# Substitutions in a minibinder against a Streptomyces ATP-binding protein

The target is an ATP-binding protein from Streptomyces.

Target sequence: MRGVPARAAEARNFVHDLLHRTASPVDDLALVDALLVTTELVTNAQRHAGGLTGFTARIVDGYLELAVEDGSEHCPTAPAPRRPGTTGGYGWPLIQRLARTVDIALTATGKTIRVTLPL

Starting binder sequence: QDASEEELVAAARRAFRDVGGDLELLDLFYKRFVRLIPDPERREELRRIYEEQEAEFRAEAAAQ

This is the structural model for those sequences.
């Protein structure tokens, strides 16, 4: 995807198509994890000041690498004002349960959150 | 701070809604959250949420 998705659903569709185009079958649970993490990453970035400014997804060495950029230098920490069952994504702790790695890097314009998931 | 199972049930409710009527995908999401939530009471709550969402999607399909 070359632009930024306007909605989490667009990002999910891109990831879904990416995983289905592979030469090797992707496990159903890995697909689910990819869709869940994609949704949370995009909605998390959209919630922060500056909004979502970048999104990439690619397959590297048998892992799905997802990256989002936003215009906020604020790292995800305590989920405030987020509450269980309220608006937004699924919650940052879900990413921590599902991801193999999570890396957060400050950039000149904000931050990049990079996640890998096993396929 | 690890996610509580209560938070995971809340996440499942939102995820099931996001499926948008794809019942095959809904079933996969349900199976995944069952694996994440070992507590029997929370699994029962998860099942009720799944059944409610499935019924809503089926009713919507029948109305179209």
């Amino acid at each position: 995807m070359r632009g930024v998705p306007a909605r989490a659903a667009e990002a999910r569709n891109f990831v879904h198509d990416l995983l289905h185009r592979t030469a090797s079958p992707v496990d159903d649970l890995a697909l689910v994890d990819a869709l869940l993490v994609t949704t949370e990453l995009v909605t998390n970035a959209q919630r922060h000041a500056g909004g979502l400014t970048g999104f990439t997804a690619r397959i590297v060495d048998g892992y799905l690498e997802l990256a989002v950029e936003d215009g906020s230098e604020h790292c995800p920490t305590a989920p405030a004002p987020r509450r269980p069952g309220t608006t937004g994504g699924y919650g940052w702790p879900l990413i921590q349960r599902l991801a193999r790695t999570v890396d957060i890097a400050l950039t000149a314009t904000g931050k990049t959150i990079r996640v890998t998931l096993p396929l | 701070q690890d996610a509580s199972e209560e938070e995971l049930v809340a996440a499942a409710r939102r995820a099931f809604r996001d499926v948008g009527g794809d019942l095959e995908l809904l079933d996969l999401f349900y199976k995944r959250f069952v694996r994440l939530i070992p507590d029997p009471e929370r699994r029962e709550e998860l099942r009720r949420i799944y059944e409610e969402q499935e019924a809503e999607f089926r009713a919507e399909a029948a109305a179209q």

All structures and outcomes here come from computational predictions assessed at the binding interface, and none is measured.

## Binder helix 2 and its hydrophobic contacts

The first design carries L36G in binder helix 2, where the leucine rests against target L98. In this variant, the predicted interaction with the target is greatly weakened. The glycine makes no lasting contact, and binder R35 loses target L29, although binder L8 now lies against target R97. Removing a hydrophobic side chain probably explains the loss, and glycine may also loosen the helix. The starting design remains the running best.

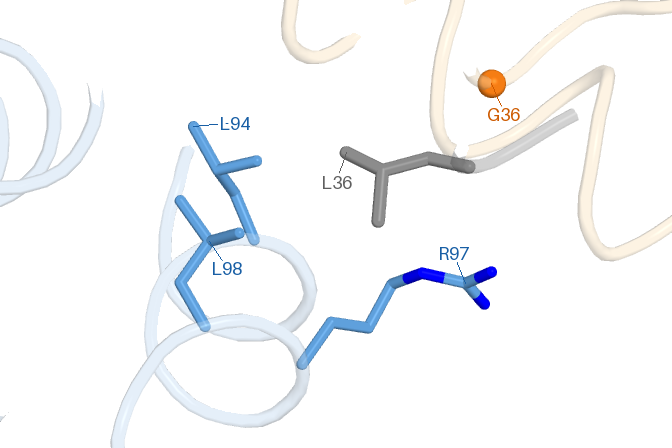
Binder L36G beside target L94, R97 and L98, with the old side chain in gray, the new one in orange and target residues in blue. Each close-up shows one of several predicted models, with close polar atoms joined by dashes; the description keeps to bonds found in a majority of the models.

L36Y replaces the same binder leucine, the partner of target L98, with an aromatic residue. The bottom line is much poorer predicted binding. The binder can no longer be placed reliably on the target. Taken with the glycine result, this suggests that the site suits the size and aliphatic shape of leucine, which greater bulk cannot replace.

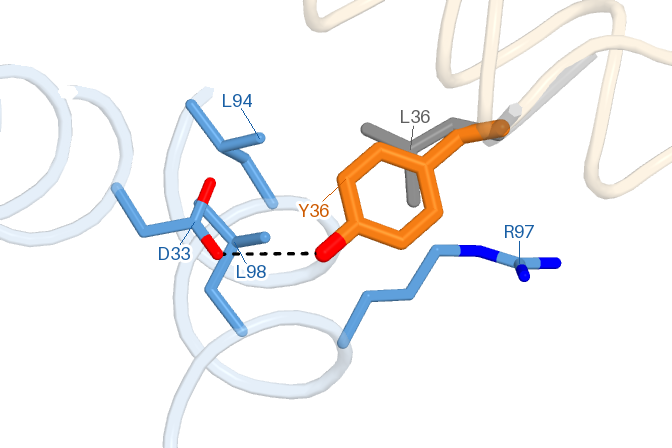
Binder L36Y with target D33, L94, R97 and L98.

The next design combines A15K in helix 1 with L28H and F29W in helix 2. Binder A15 grazes target L36, binder L28 meets target D28, and binder F29 sits against target V32, L35 and L36. Relative to the running best, the combination is predicted to strongly disfavor complex formation. No dependable binding arrangement emerges. A larger ring or a new charge could disturb the hydrophobic patch, but the individual effects cannot be separated.

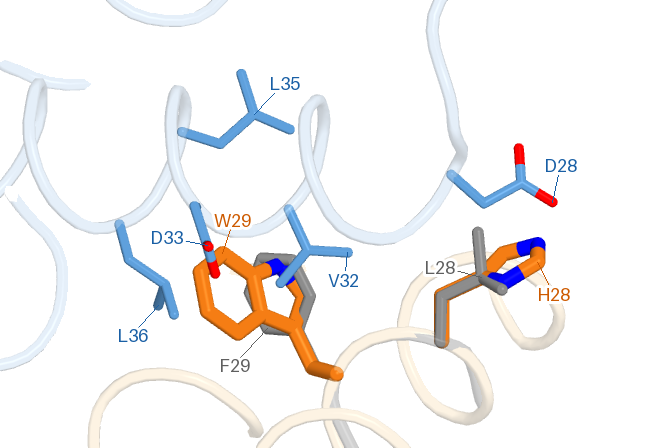
Binder F29W and L28H, overlaid on the earlier design's pose, with target D28, V32, D33, L35 and L36.

## The paired faces of helices 1 and 2

L8W enlarges a binder helix 1 residue that only brushes target L94 and R97. Predicted binding after this substitution remains comparable. The tryptophan lies against target P93, L94 and R97. Elsewhere, binder D18 contacts and hydrogen-bonds to target T43, and binder V19 gains a backbone hydrogen bond with target R12. The position appears to have room for a large ring, but the added contacts bring no clear benefit, and L8W is not carried forward.

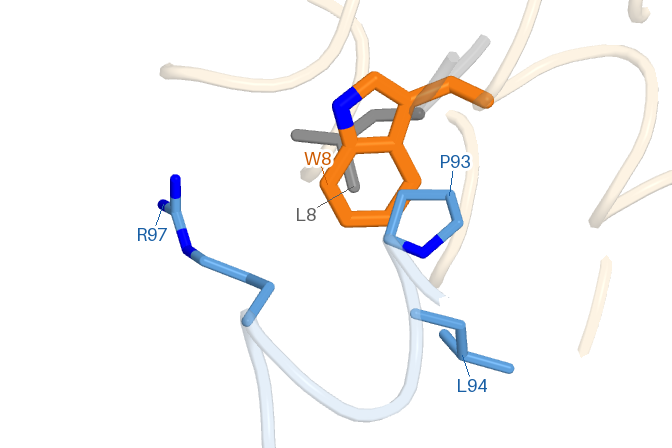
Binder L8W with target P93, L94 and R97.

D18E, L28F and F29M are introduced together. Binder D18, in helix 1, lightly touches target R12 and T39, while binder L28 meets target D28 and binder F29 covers target V32, L35 and L36. In this variant, the modelled interaction is much weaker. The binder's position is too uncertain to assign new contacts. Exchanging the flat F29 ring for a flexible methionine is a plausible cause, although either accompanying substitution could contribute.

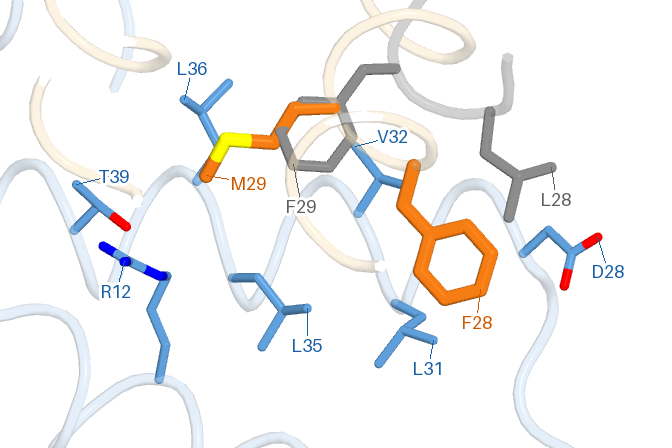
Binder F29M and L28F with target residues including D28, V32, L35 and L36.

A15W, made alone, replaces the small helix 1 alanine that grazes target L36. The result is far poorer predicted binding. The complex has no well-defined geometry. An alanine already within reach of the target may have little space beyond its methyl group, so an indole ring could hold the surfaces apart. The earlier design containing A15K is consistent with this reading.

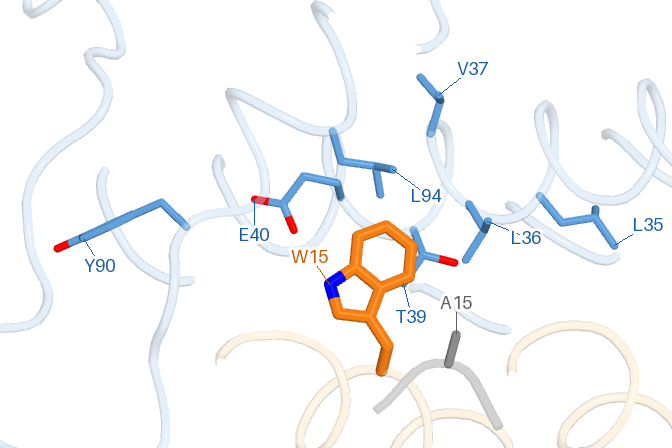
Binder A15W with target residues including L36, T39, E40 and L94.

F29D puts an aspartate in place of the helix 2 ring that contacts target V32, L35 and L36. Compared with the running best, it seems to strongly disfavor complex formation in the prediction. The binder finds no clear seat on the target. A short, charged side chain probably cannot cover this nonpolar patch, and burying it would carry a desolvation cost. This design isolates the importance of binder F29, which the earlier combinations could only suggest.

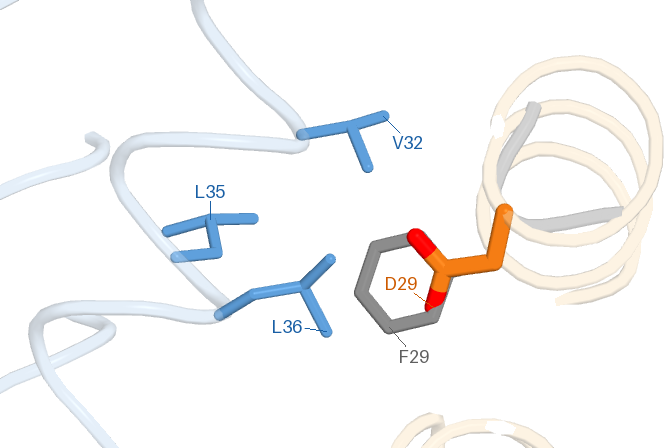
Binder F29D, overlaid on the earlier design's pose, with target V32, L35 and L36.

R32M changes a helix 2 arginine that lies along target L29, V32 and D33 and forms a salt bridge with that aspartate. Computed binding after R32M deteriorates sharply. No reliable contacts can be assigned to the methionine. It retains a long nonpolar chain but has no positive charge, so loss of the pairing with target D33 is the likely reason.

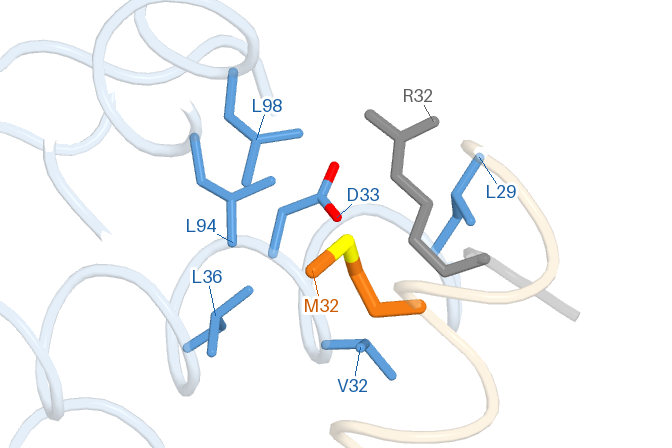
Binder R32M with target residues including L29, V32, D33 and L36.

A11L enlarges a helix 1 alanine in marginal contact with target Y90. In the A11L variant, the predicted interaction is severely weakened. The binder's placement again becomes uncertain. As at binder position 15, the gap between helix and target may be too narrow for a bulky side chain, even a hydrophobic one.

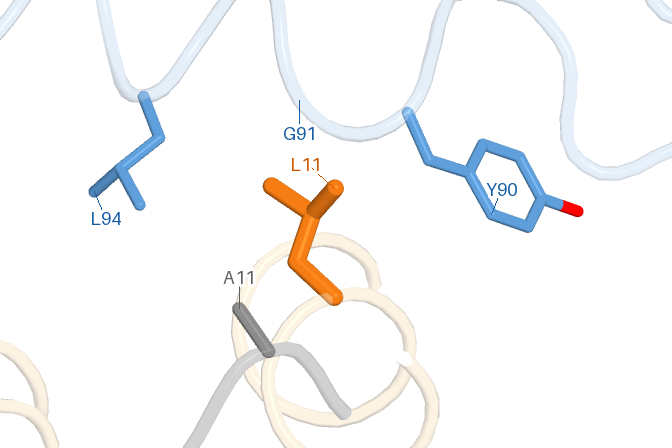
Binder A11L with target Y90, G91 and L94.

Another design joins A11F and R14T in helix 1 with R32Y in helix 2. Binder A11 skims target Y90, binder R14 skims target Y90 and G91, and binder R32 supplies the salt bridge to target D33. The net outcome is much poorer expected binding. The prediction settles on no trustworthy arrangement. Crowding at position 11 and loss of charge at position 32 would both fit the single substitutions, while the effect of R14T is unresolved. The starting design is still the running best.

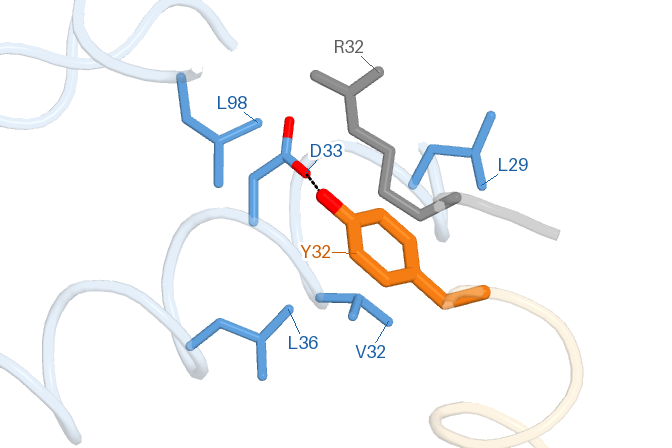
Binder R32Y with target L29, V32, D33, L36 and L98.

## The region around target L35 and R12

L25M exchanges a helix 2 leucine that rests on target L35 for an unbranched hydrophobic residue. Relative to the running best, L25M is predicted to favor complex formation. The methionine keeps the contact with target L35, and binder L36 gains one with target R97. A more flexible side chain may let the helix settle more comfortably, though the local contacts do not explain the gain. This design becomes the running best.

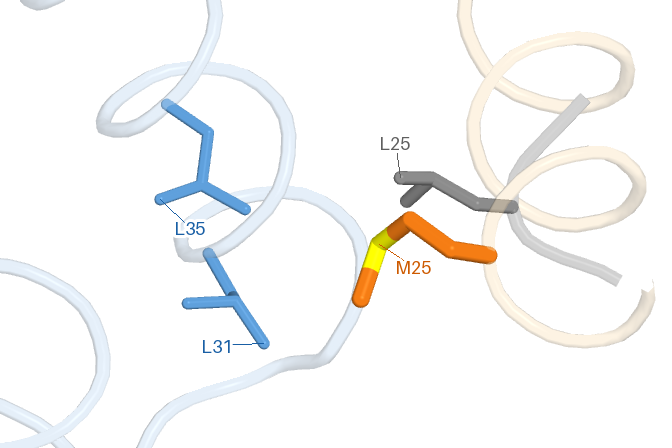
Binder L25M with target L31 and L35.

On that background, D18S shortens and neutralizes the helix 1 residue that lightly touches target R12 and T39. Predicted binding after D18S improves. The serine forms both backbone and side-chain hydrogen bonds with target R12, and the binder shifts on the target. Binder E7 now meets target P93, and binder L8 sits against target P93 and L94. In exchange, binder A3 leaves target P93, binder L28 leaves target D28, and binder R32 loses its close packing with target D33.

Aspartate might seem the natural partner for an arginine, but the smaller serine may allow better hydrogen-bond geometry and a better fit for helix 1. D18S joins L25M in the running best.

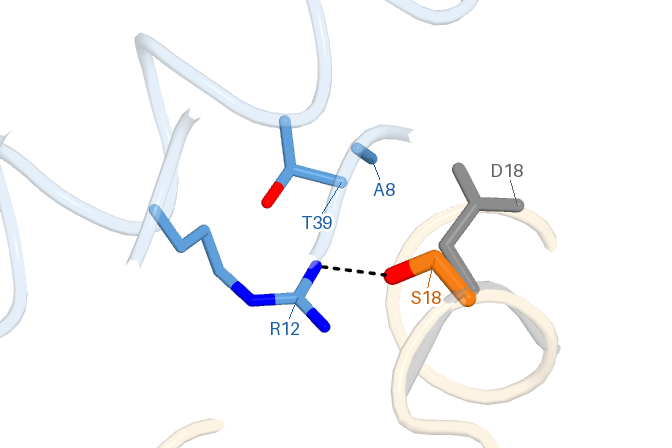
Binder D18S, with the old binder overlaid on the new pose, beside target A8, R12 and T39.

The next design combines the reversion M25L with L26P in helix 2 and R42Y in helix 3. In the running best, binder M25 now lies against target R12, while binder L26 and R42 have no persistent target contact. In this variant, the modelled interaction is greatly weakened. The binder adopts a different pose, with its Y42 against target R82 and Y90. Binder L25 only brushes target R12 and L35, and binder P26 grazes target V32. Proline lacks the backbone amide hydrogen that a helix needs and may distort helix 2, but its effect is not isolated. None of these substitutions is kept.

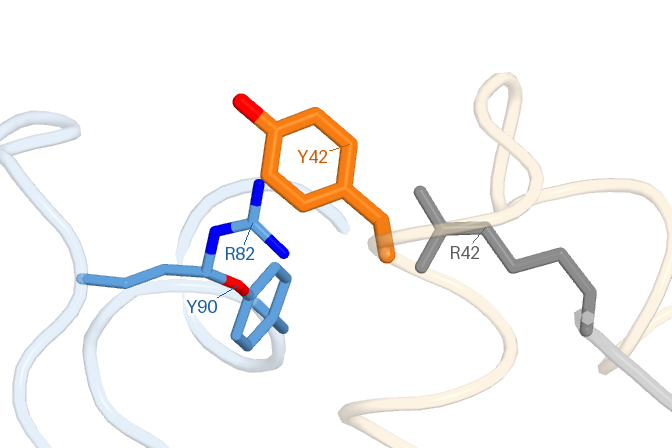
Binder R42Y, with the old binder overlaid on the new pose, beside target R82 and Y90.

## Helix 2 beside target V32 and L98

L28K places a charge at a helix 2 position where leucine now contacts target V32. On balance, predicted binding is essentially unaffected. The lysine keeps the same contact, probably through its hydrocarbon stem, with its charged tip free to face solvent. The running best retains leucine.

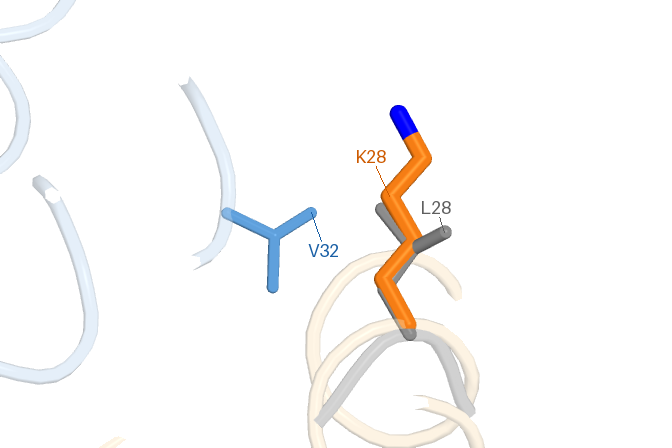
Binder L28K with target V32.

L36Q introduces a polar amide where the binder leucine contacts target L98 and makes a backbone hydrogen bond with target R97. Against the running best, it is predicted to strongly disfavor complex formation. The binder's orientation cannot be established with confidence, and the substitution is dropped. Glycine, tyrosine and glutamine all fare badly here, which points to a need for both nonpolar character and a leucine-like shape.

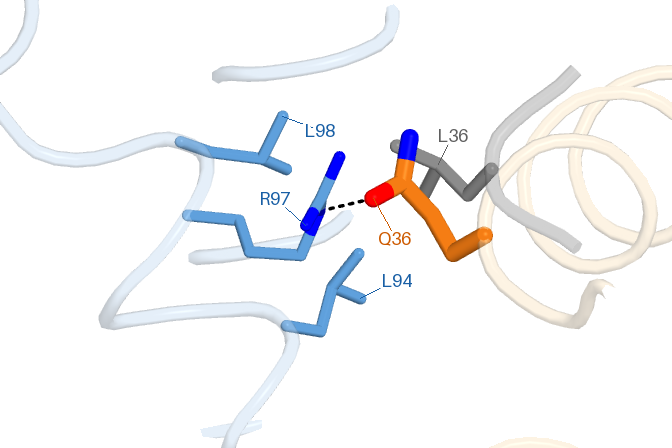
Binder L36Q with target L94, R97 and L98.

## Helix 1 beside target L94, and the binder loops

Q1S, A11S and D39N are made together. Binder Q1 and D39 lie in loops without sustained target contact, whereas binder A11, in helix 1, now rests against target L94. Computed binding after these substitutions improves. Binder S11 keeps the contact with target L94 and adds a hydrogen bond to target E40, while binder S1 and N39 remain unengaged. Serine may be small enough to fit where leucine and phenylalanine apparently do not, and its hydroxyl suits a nearby carboxylate. That bond is a plausible explanation, but no design separates it from the loop substitutions. All three are carried forward.

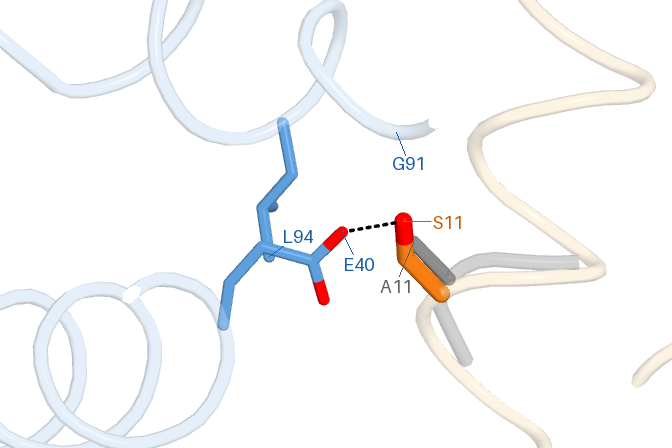
Binder A11S with target E40, G91 and L94.

## The interface as a whole

The best design overall carries Q1S, A11S, D18S, L25M and D39N. It is predicted to bind far better than the starting design, and its interface is modelled with confidence.

Final binder sequence: SDASEEELVASARRAFRSVGGDLEMLDLFYKRFVRLIPNPERREELRRIYEEQEAEFRAEAAAQ

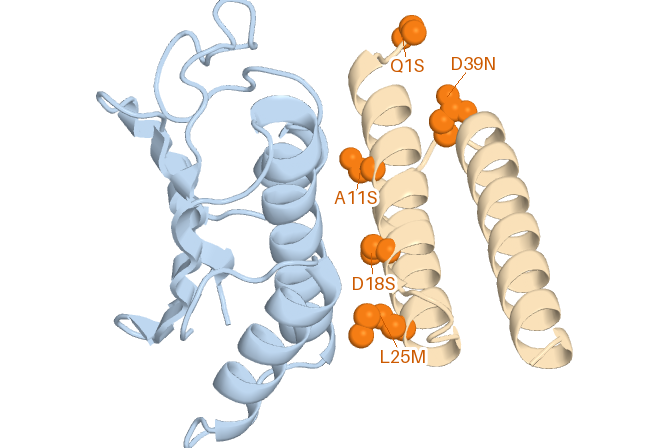
The whole final complex, with the target in pale blue, the binder in pale orange and side chains that differ from the start as orange spheres.

The predictions favor a binder whose helix 2 offers a hydrophobic face with a well-placed positive charge. Binder F29 covers target V32, L35 and L36, and binder L36 meets target L98. Binder R32 forms a salt bridge with target D33 while lying along target L29, V32 and L36. No design that replaces any of these three binder residues holds up. Binder F33, which is never varied, spans target L36 and L94. Methionine is preferred to leucine at binder position 25, which ends up beside target R12.

On helix 1, the predictions favor small residues at positions 11, 15 and 18. Alanine is retained at 15, serine at 18 hydrogen-bonds to target R12, and serine at 11, tested only in combination, hydrogen-bonds to target E40. Binder R14 also pairs with target E40, although it lies against the like-charged target R47. Binder E7 and L8 meet target P93, and the leucine also reaches target L94.

Tryptophan at binder position 8 and lysine at 28 are tolerated where tested, without a predicted gain. The changes to avoid are bulk at binder positions 11 and 15, an acidic residue at 29, loss of the arginine at 32, a tiny, aromatic or polar replacement at 36, and probably proline within helix 2.